# Questions for a Helical Binder on a Lysine-Rich Acetyltransferase Surface

The surface to be covered is mostly helical, and it mixes two characters. Broad aromatic and greasy side chains offer places to pack, while many lysines and arginines around them give the area a strong positive charge. It belongs to a GNAT family N-acetyltransferase from an unclassified Prevotella, a family that transfers acetyl groups from acetyl-CoA.

Target sequence: MDNPIISIVEKPDWVSWDEIHNVLWKAHAQNREKGVIMSYPSLAGEEIKRRVEKNGKMFIALDGQNVVGTLALKIKKGNKWYNKGTYGYLCFGAVLPDYSGKGIYRSMYKVAESTALNMGISVITRDTNEHNARMLKISKQEGYHFVECKAYKDHFNIVRAKWLDGCPYPSWYIKLKFHLSKFKQKTRYKMVPGKGRVKRFGIL

The binder is a small helical protein of 78 residues.

Starting binder sequence: MTIEEILKEIEKLKKSKGDPIETLKKYIKLMDKLGKKIFEEYKKSKNKKEKDKLGEEYEEVYFKYLKKLYNKILKEKK

Here is the predicted structure of the unmutated complex.
């Protein structure tokens, strides 16, 4: 039996935003069962549309006419050591469980990265819940570096960055910046079930 | 501050008997300065391999001590 032929395209008009929601919801079911907080899978299709079309593009993976993966690239402005100026921001990423391990995420990353390069963007980032081990692993495999730990209202995210034109920083510098960021956030905040983010010790 | 001055301040801080939270704050600031200074010299250096090795050594030392200090704070503040 042949492997399915998967194409990666910008979302065509005939694919509804409700189908994008459906793929996100199905793809992240295991994380919901584990209590890993993710904001995107519960968003209605119209809200996903609004957020993506404001400043970005949606890419999809197709098996024939079936949507089996999603990934959005948004264009943002930043002022941090890793994202100063205009940068790309990946969000709304999903691959249906039955399609795991087929290189679909890699293919979607490549299309998004090529699109960003064609727009003159050399830095792409993605924020992921620190407990979403699969997404963190995929980003690492695709050459993204851990650069920041952010305290959100009820979880910590790990920010990753990739420099498409070549990284201007040595690996030890990136590690140092990330470890300092993580240490500051983890000593300043803890996440308490039912309450969310609570200050520790009042430091930093 | 020079790299040598920062290192002396770090050693002084390791020997101090101040409040652990205030010690952590000072240590984080010194390590950020240290990393920036090593990186500035890396950018200027004709021998980037030597500066990379230096940066890797300081990153490892910093991480080890930072972890030890944090664990001490957790133990004492429970």
């Amino acid at each position: 039996m042949d492997n399915p032929i998967i194409s990666i395209v910008e979302k065509p008009d005939w694919v509804s935003w409700d189908e994008i929601h459906n793929v996100l919801w199905k793809a992240h079911a295991q994380n919901r069962e584990k209590g890993v907080i993710m904001s995107y899978p519960s968003l209605a299709g119209e809200e996903i549309k609004r957020r993506v079309e404001k400043n970005g593009k949606m890419f999809i993976a197709l098996d024939g006419q079936n949507v089996v993966g999603t990934l959005a690239l948004k264009i943002k402005k930043g002022n941090k050591w890793y994202n100063k100026g205009t940068y790309g921001y990946l969000c709304f990423g999903a691959v249906l469980p039955d399609y795991s391990g087929k290189g679909i995420y890699r293919s979607m990353y490549k299309v998004a990265e090529s699109t960003a390069l064609n727009m003159g963007i050399s830095v792409i980032t993605r924020d992921t819940n620190e407990h979403n081990a699969r997404m963190l692993k995929i980003s690492k495999q695709e050459g993204y570096h851990f650069v920041e730990c952010k305290a959100y209202k009820d979880h910590f995210n790990i920010v990753r960055a990739k420099w498409l034109d070549g990284c201007p920083y040595p690996s030890w510098y990136i590690k140092l910046k990330f470890h300092l960021s993580k240490f500051k956030q983890k000593t300043r905040y803890k996440m308490v079930p039912g309450k969310g983010r609570v200050k520790r010790f009042g430091i930093l | 501050m020079t790299i040598e001055e920062i290192l002396k301040e770090i050693e002084k801080l390791k020997k101090s008997k101040g409040d652990p939270i205030e010690t952590l704050k000072k240590y984080i600031k010194l390590m950020d300065k240290l990393g920036k200074k090593i990186f500035e010299e890396y950018k200027k250096s004709k021998n980037k391999k030597e500066k990379d090795k230096l940066g890797e050594e300081y990153e490892e030392v910093y991480f080890k001590y930072l972890k030890k200090l944090y664990n001490k704070i957790l133990k004492e503040k429970k």

The binder's second and third helices do the touching. On the target, Trp172, Tyr173, Leu176, Leu180, Phe183 and Thr187 lie in helices, with Lys177, Lys184 and Arg188 among them. Loops add Tyr169, Pro170, Arg200 and Phe201. All structures and outcomes here are computed, not measured, so statements about binding are predictions, not laboratory findings.

Each mutant is compared with the baseline, the best design so far. At first, that is the starting binder.

## Glycine 35 to glutamine, with glycine 55 to asparagine

What happens when two bare positions gain polar side chains? Binder Gly35, in helix 2, lies lightly against target Trp172, Tyr173 and Leu176. Binder Gly55, in helix 3, just reaches Trp172.

Result: predicted binding is greatly reduced, and the baseline stays. The model settles on no reliable placement for this mutant, so there are no new contacts to read. Added bulk where the helices sit close to the target may be the trouble, but the pair cannot say which change matters more.

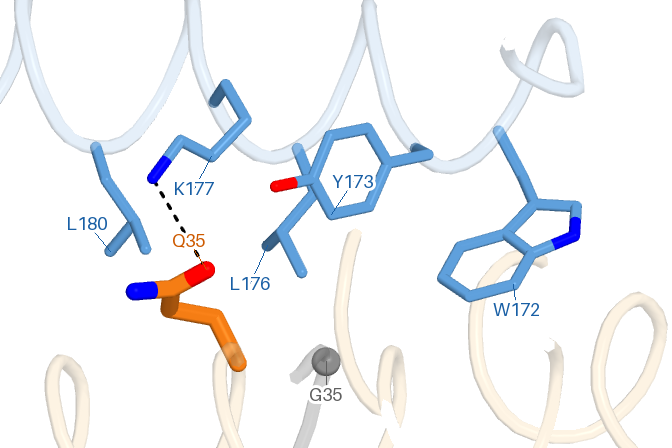
Glycine 35 to glutamine on the binder, near target Trp172, Tyr173, Leu176, Lys177 and Leu180; the old side chain is gray, the new one orange and the target's residues blue. Dashes in these pictures mark polar contacts in a single prediction; the text goes by what most predictions agree on, which may be fewer bonds.

## Glycine 55 to isoleucine, with tyrosine 62 to asparagine

Could a greasy side chain at 55 make better use of Trp172? In the baseline, Gly55 offers that target residue almost nothing, and binder Tyr62, also in helix 3, has no steady target contact.

Result: the mutant is expected to be a weaker binder, and the baseline is kept. Ile55 does pack against Trp172, and Phe63 gains Leu176. But Glu56 loses Trp172, and Glu59 loses both Leu176 and its hydrogen bond to His179. The new side chain perhaps gains its contact at its neighbors' expense.

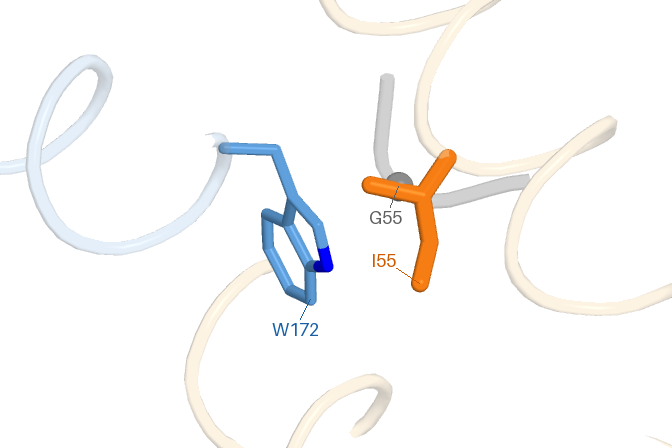
Glycine 55 to isoleucine on the binder, with target Trp172.

## Phenylalanine 39 to glutamate

Does this place need an aromatic ring, or would a negative charge suit such a positive target? Binder Phe39, in helix 2, packs against target Tyr169, Pro170 and Tyr173.

Result: this change is predicted to diminish binding severely, so it is not carried forward. No dependable pose emerges for the mutant. The likely reason is that a charged side chain is a poor substitute for a ring among aromatic residues and a proline.

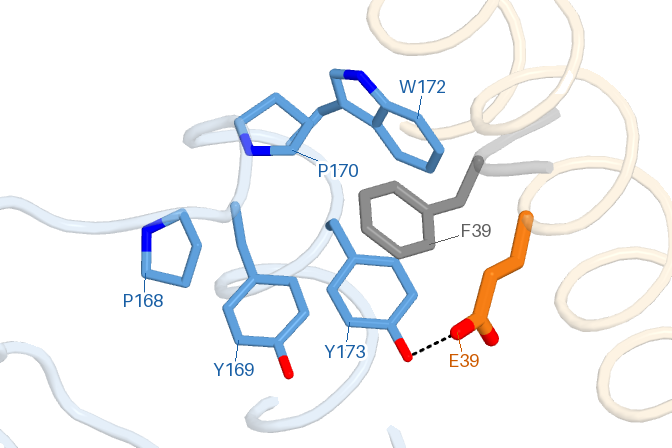
Phenylalanine 39 to glutamate on the binder, near target Pro168, Tyr169, Pro170, Trp172 and Tyr173.

## Aspartate 32 to glutamate

If the charge stays the same, does length matter? Binder Asp32, in helix 2, forms a salt bridge with target Lys177. Glutamate carries the same charge on a side chain one carbon longer.

Result: predicted binding falls sharply, and the baseline stands. The mutant's position on the target is too uncertain to show what replaces the salt bridge. The shorter acid may simply fit this spot better, though without a trusted pose that remains a guess.

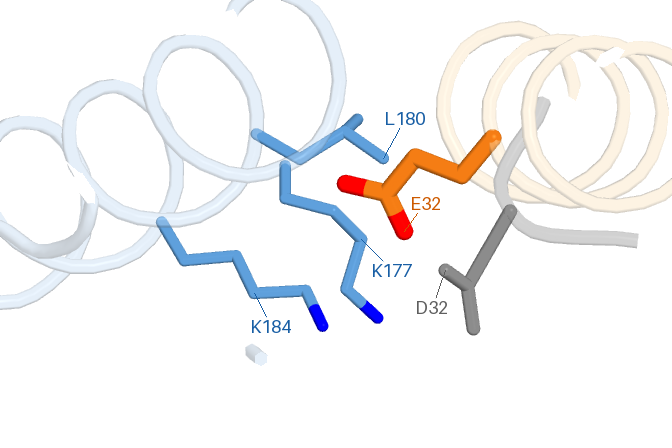
Aspartate 32 to glutamate on the binder, laid onto the earlier design's pose, near target Lys177, Leu180 and Lys184.

## Aspartate 52 to leucine, with phenylalanine 63 to tryptophan

What if helix 3 becomes greasier at one point and bulkier at another? Binder Asp52 hydrogen-bonds to target Trp172, and binder Phe63 packs against target His179.

Result: the mutant is predicted to bind less well, and the baseline remains. Leu52 only grazes Pro170 and Trp172, while Trp63 still covers His179. Tyr58 gains Trp172 and Leu176, but Glu59 loses Leu176. Losing a polar partner for Trp172 may contribute, as leucine cannot hydrogen-bond through its side chain; the two changes are not separated.

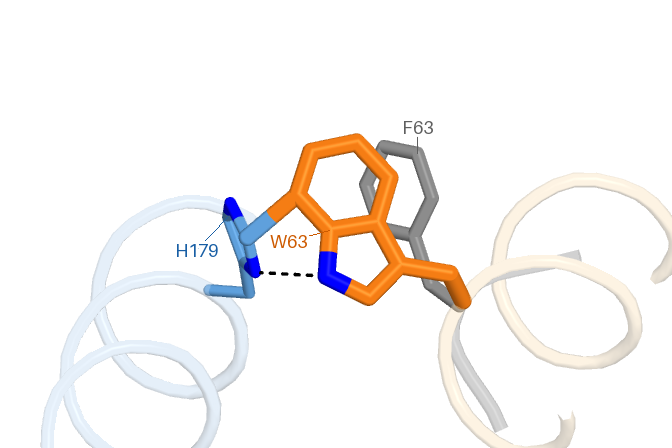
Phenylalanine 63 to tryptophan on the binder, with target His179.

## Glycine 55 to aspartate, with lysine 67 to glutamate

Can two new acids exploit a positively charged target? Gly55 still barely meets Trp172, and binder Lys67, in helix 3, has only a light touch on target Phe183.

Result: predicted binding is reduced, so neither change is kept. Asp55 hydrogen-bonds to Trp172 and packs against it, yet Asp52 loses its own hydrogen bond there. Glu56 also loses Trp172, and Glu59 loses Leu176, although Phe39 and Tyr58 gain contacts. Glu67 touches Phe183 as lightly as before. The new acid at 55 seems to replace existing interactions more than add to them.

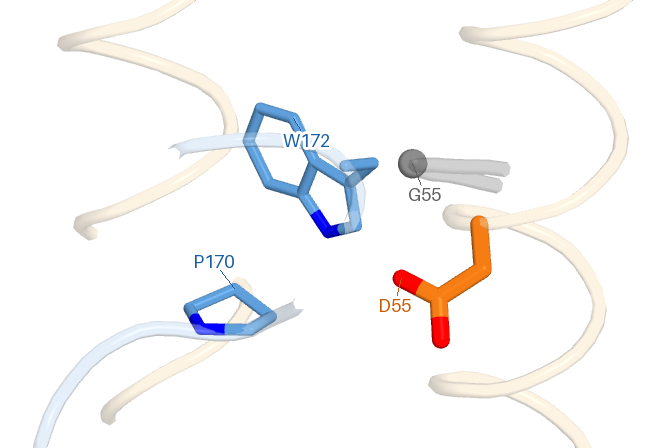
Glycine 55 to aspartate on the binder, with the old binder laid onto the new pose, near target Pro170 and Trp172.

## Lysine 77 to glutamate

What does reversing the charge near the end of helix 3 do? Binder Lys77 packs against target Phe201, with target Arg200 next door in sequence.

Result: this change is predicted to boost binding, and the mutant becomes the baseline. Glu77 forms a salt bridge with Arg200, while the packing on Phe201 goes and Ile21 loses Ile203. A negative side chain plausibly suits an arginine better than a positive one does.

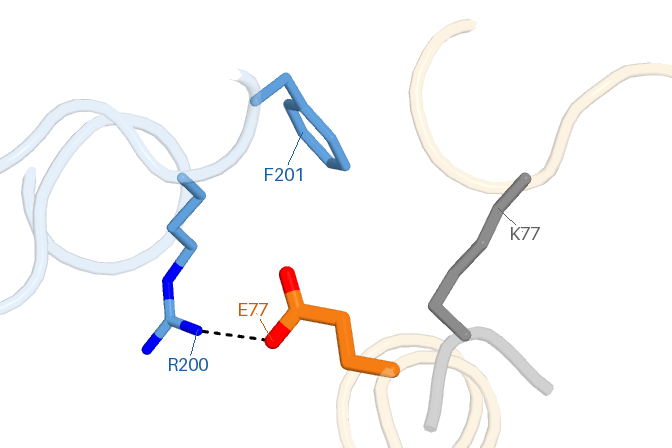
Lysine 77 to glutamate on the binder, near target Arg200 and Phe201.

## Methionine 31 to leucine, with lysine 67 to proline

Which matters here, a small reshaping of a greasy contact or a new residue in helix 3? Binder Met31, in helix 2, packs against target Leu180. In this baseline, Lys67 packs against Phe183.

Result: a far weaker binder is expected, and the baseline is unchanged. The modelled complex offers no pose firm enough to interpret. Proline commonly disrupts helices, which makes it the likelier culprit, but the mutant does not isolate it.

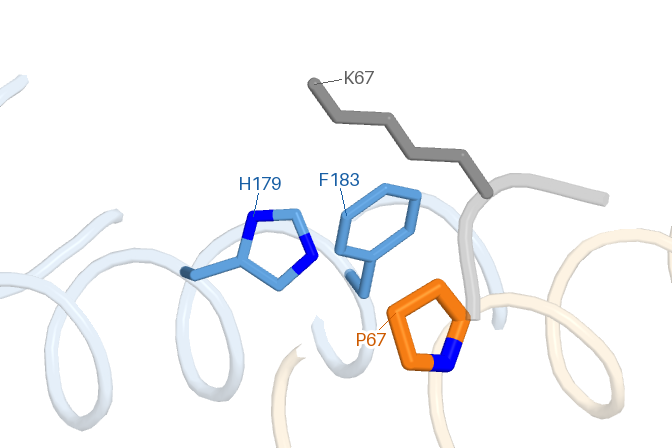
Lysine 67 to proline on the binder, near target His179 and Phe183.

## Phenylalanine 39 to valine

Is being greasy enough at 39, or must the side chain also be large? Phe39 still packs against Tyr169, Pro170 and Tyr173.

Result: predicted binding drops heavily, and phenylalanine stays. Val39 keeps Tyr173 and meets Trp172, but loses Tyr169 and Pro170. Elsewhere, Ile73 gains Thr187. The smaller side chain probably cannot fill the space the ring did, so greasiness alone does not seem to be enough.

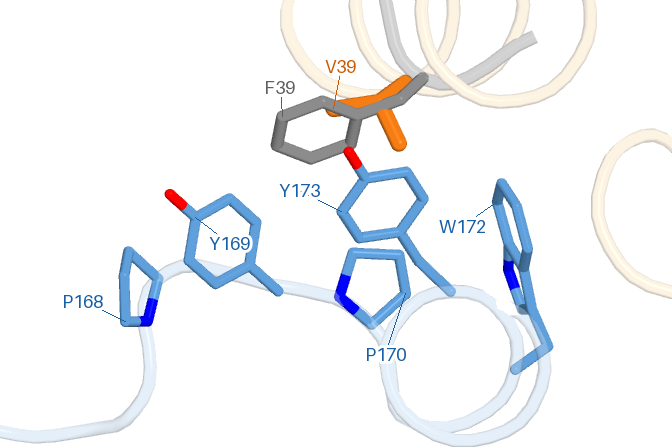
Phenylalanine 39 to valine on the binder, near target Pro168, Tyr169, Pro170, Trp172 and Tyr173.

## Aspartate 52 to valine, with lysine 67 to tryptophan

Would greasy side chains at both places strengthen the grip of helix 3? Asp52 hydrogen-bonds to Trp172, and Lys67 packs against Phe183.

Result: the mutant is predicted to be a much weaker binder, and the baseline holds. Val52 packs against Trp172 without the hydrogen bond. Trp67 covers Phe183 and Lys182, while Ile28 loses Leu180. More packing at the changed sites does not pay off here; the lost polar contact may be part of the cost.

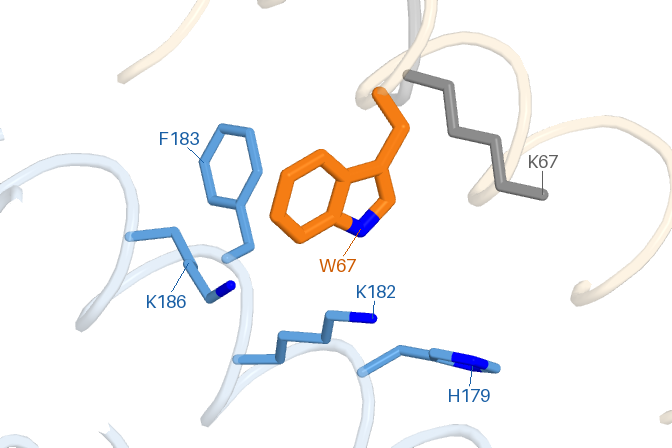
Lysine 67 to tryptophan on the binder, near target His179, Lys182, Phe183 and Lys186.

## Tyrosine 42 to arginine, with valine 61 to leucine

Can an arginine stand in for an aromatic ring? Binder Tyr42, in helix 2, packs against target Pro170. Binder Val61, in helix 3, has no steady contact with the target.

Result: predicted binding is improved, and both changes join the baseline. Arg42 still packs against Pro170, and Leu61 still makes no steady contact. The contacts therefore do not explain the gain, nor do they show which change brings it.

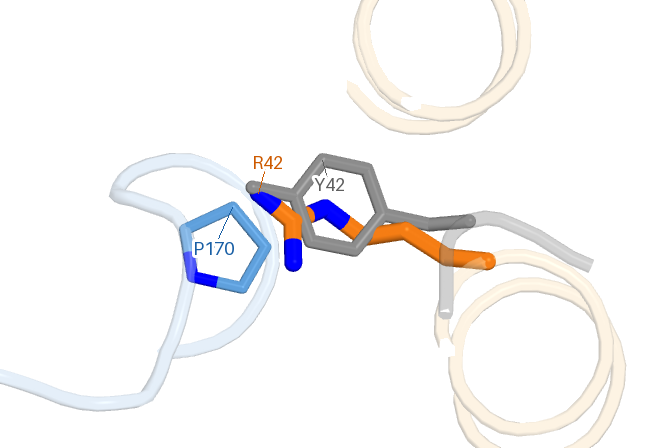
Tyrosine 42 to arginine on the binder, with target Pro170.

## Leucine 24 to threonine

How much does one greasy side chain matter at the edge of helix 2? Binder Leu24 packs against target Thr187, and threonine is smaller and more polar.

Result: a large loss of binding is predicted, so leucine remains. Thr24 has no steady target contact. Its shorter side chain probably falls short of the surface that leucine covers.

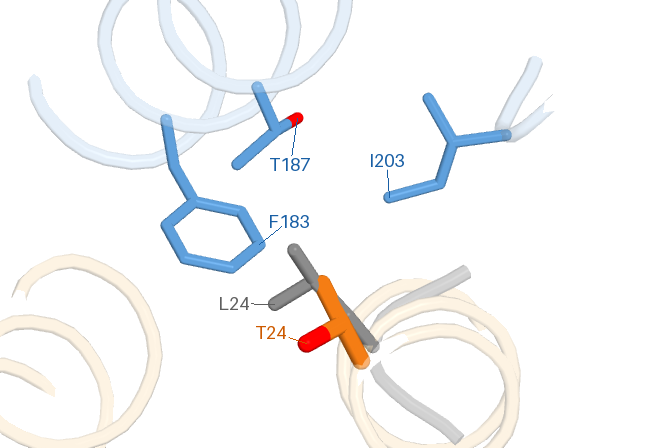
Leucine 24 to threonine on the binder, near target Phe183, Thr187 and Ile203.

## Lysine 25 to glutamate, with leucine 66 to methionine

What if one change reverses a charge and the other swaps one greasy side chain for another? Binder Lys25, in helix 2, has no steady target contact in this baseline. Binder Leu66, in helix 3, packs against Phe183.

Result: the mutant is expected to be a stronger binder, and it becomes the new baseline. Glu25 forms a salt bridge with target Arg188, and Met66 covers Leu180 as well as Phe183. Ile21 loses Phe201. Opposite charges and a flexible greasy side chain both offer plausible reasons, but their shares are unknown.

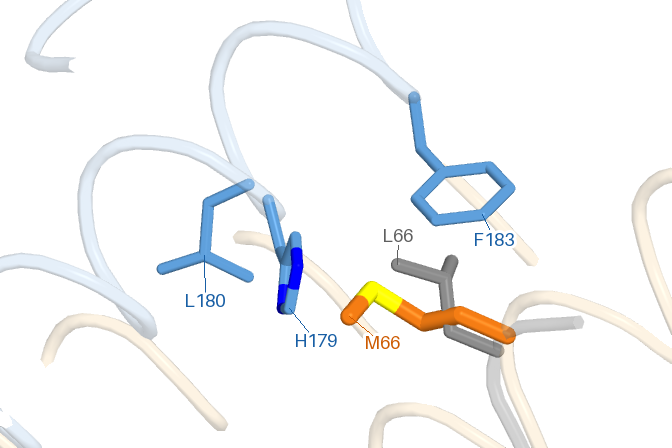
Leucine 66 to methionine on the binder, near target His179, Leu180 and Phe183.

## Aspartate 32 to asparagine, with arginine 42 to lysine

Does position 32 need its charge, or only its shape? Asp32 holds its salt bridge with Lys177 and now packs against Leu180 too. Arg42 packs against Pro170; lysine would keep its positive charge.

Result: predicted binding is cut drastically, and the baseline stays. No pose for the mutant can be trusted. Asparagine is neutral and cannot keep the salt bridge, a likely problem, though the change at 42 may also contribute.

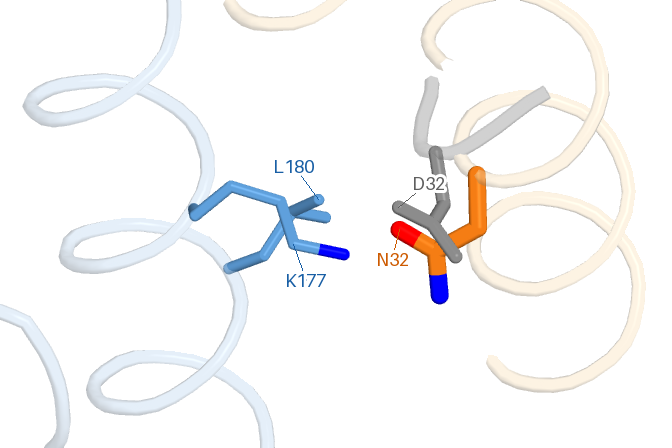
Aspartate 32 to asparagine on the binder, near target Lys177 and Leu180.

## Arginine 42 to leucine, with glutamate 77 to glutamine

Can the interface spare two charges at once? Arg42 packs against Pro170, and Glu77 forms its salt bridge with Arg200.

Result: the mutant is predicted to bind far more weakly, and both charged residues remain. Its placement is too unsure to give new contacts. Neutral glutamine cannot form the salt bridge with Arg200, which fits the loss, but leucine 42 may share the blame.

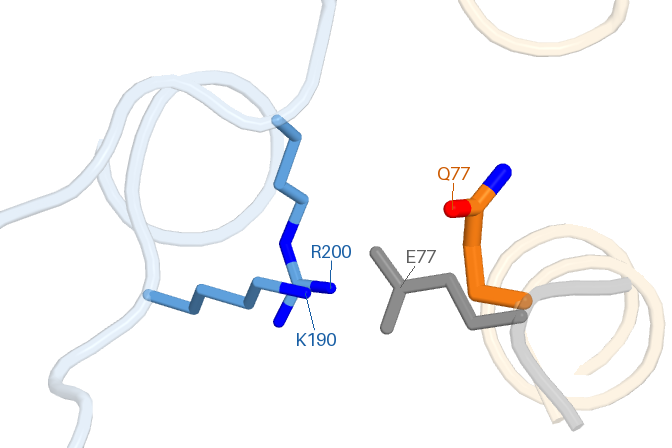
Glutamate 77 to glutamine on the binder, laid onto the earlier design's pose, near target Lys190 and Arg200.

## Leucine 24 to methionine, with glutamate 56 to methionine

Will another greasy side chain serve at 24, and is the acid at 56 needed? Leu24 packs against Thr187, and binder Glu56, in helix 3, against Trp172.

Result: predicted binding is essentially unchanged, so the baseline is retained. Met24 keeps Thr187 and adds Phe183, while Met56 still covers Trp172. Keeping both packing contacts may explain the tie, although opposing effects could also cancel out.

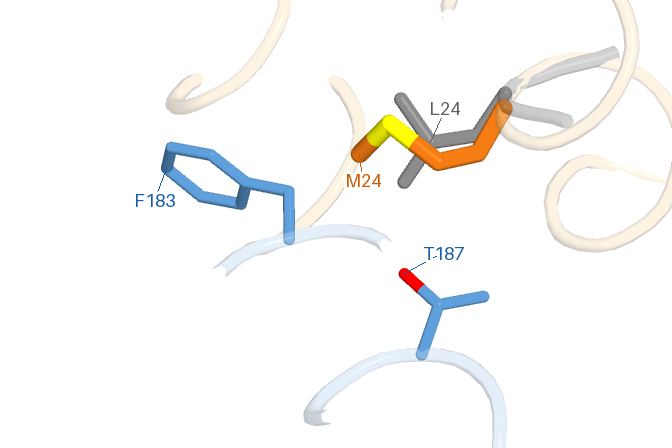
Leucine 24 to methionine on the binder, near target Phe183 and Thr187.

## Glycine 35 to leucine, with lysine 51 to serine

Might a greasy side chain work at 35? Gly35 lies lightly against Trp172, Tyr173 and Leu176. Binder Lys51, in helix 3, only brushes Trp172.

Result: a much weaker binder is predicted, and the baseline is not replaced. Leu35 packs against all three of its target neighbors, and Ile21 gains Phe201. However, Asp32 loses Leu180 and Glu59 loses its hydrogen bond to His179. The extra bulk may disturb nearby contacts, though serine 51 comes along with it.

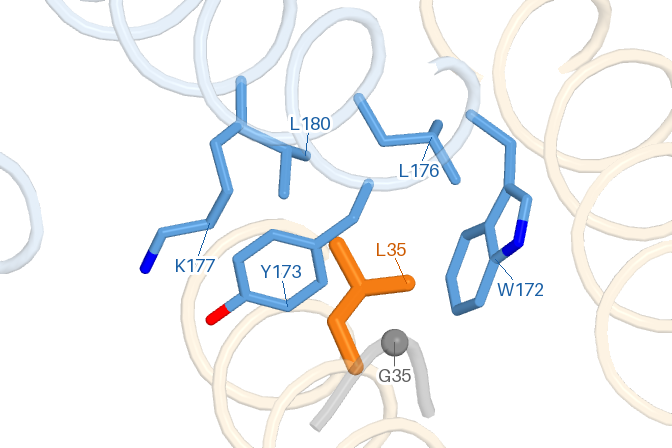
Glycine 35 to leucine on the binder, near target Trp172, Tyr173, Leu176, Lys177 and Leu180.

## The best design

The best design is the baseline that carries glutamate 77, arginine 42, leucine 61, glutamate 25 and methionine 66. It is predicted to bind far more strongly than the starting binder.

Final binder sequence: MTIEEILKEIEKLKKSKGDPIETLEKYIKLMDKLGKKIFEERKKSKNKKEKDKLGEEYEELYFKYMKKLYNKILKEEK

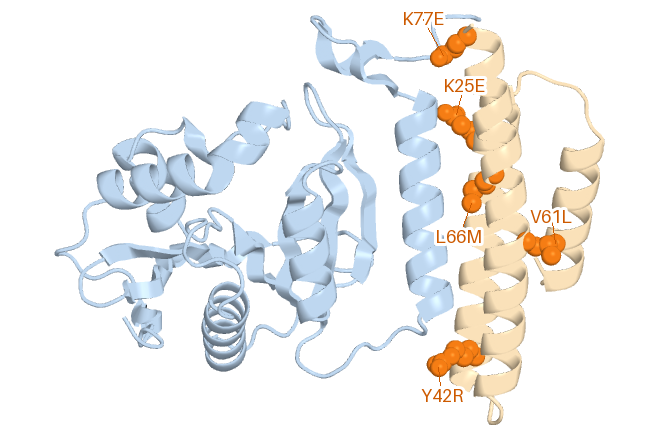
The whole final complex, with the target pale blue, the binder pale orange and the side chains that differ from the start shown as orange spheres.

## What this target wants from a binder

The predictions favor a greasy core with acids placed around it. Phe39 is the clearest anchor: it lies against Tyr169, Pro170 and Tyr173, and neither a charge nor a smaller greasy side chain replaces it. Position 24 favors a large greasy residue; leucine works, methionine appears tolerated, and threonine fails. Met66 suits Leu180 and Phe183, though its benefit is not separated from that of Glu25.

Acids do best where they meet a specific positive partner. Asp32 pairs with Lys177, and even the longer glutamate is predicted to be costly. Glu77 pairs with Arg200, and Glu25 with Arg188. Asp52 seems worth keeping for its hydrogen bond to Trp172, but both attempts to replace it include a second change. Arg42 is favored too, for reasons the contacts leave open.

The predictions advise against filling Gly35 or Gly55, even with side chains that touch the target, though every test there includes a partner change. They also give no support to the replacements tried at Lys67, again always in pairs. A new contact is worth having only if the contacts around it survive.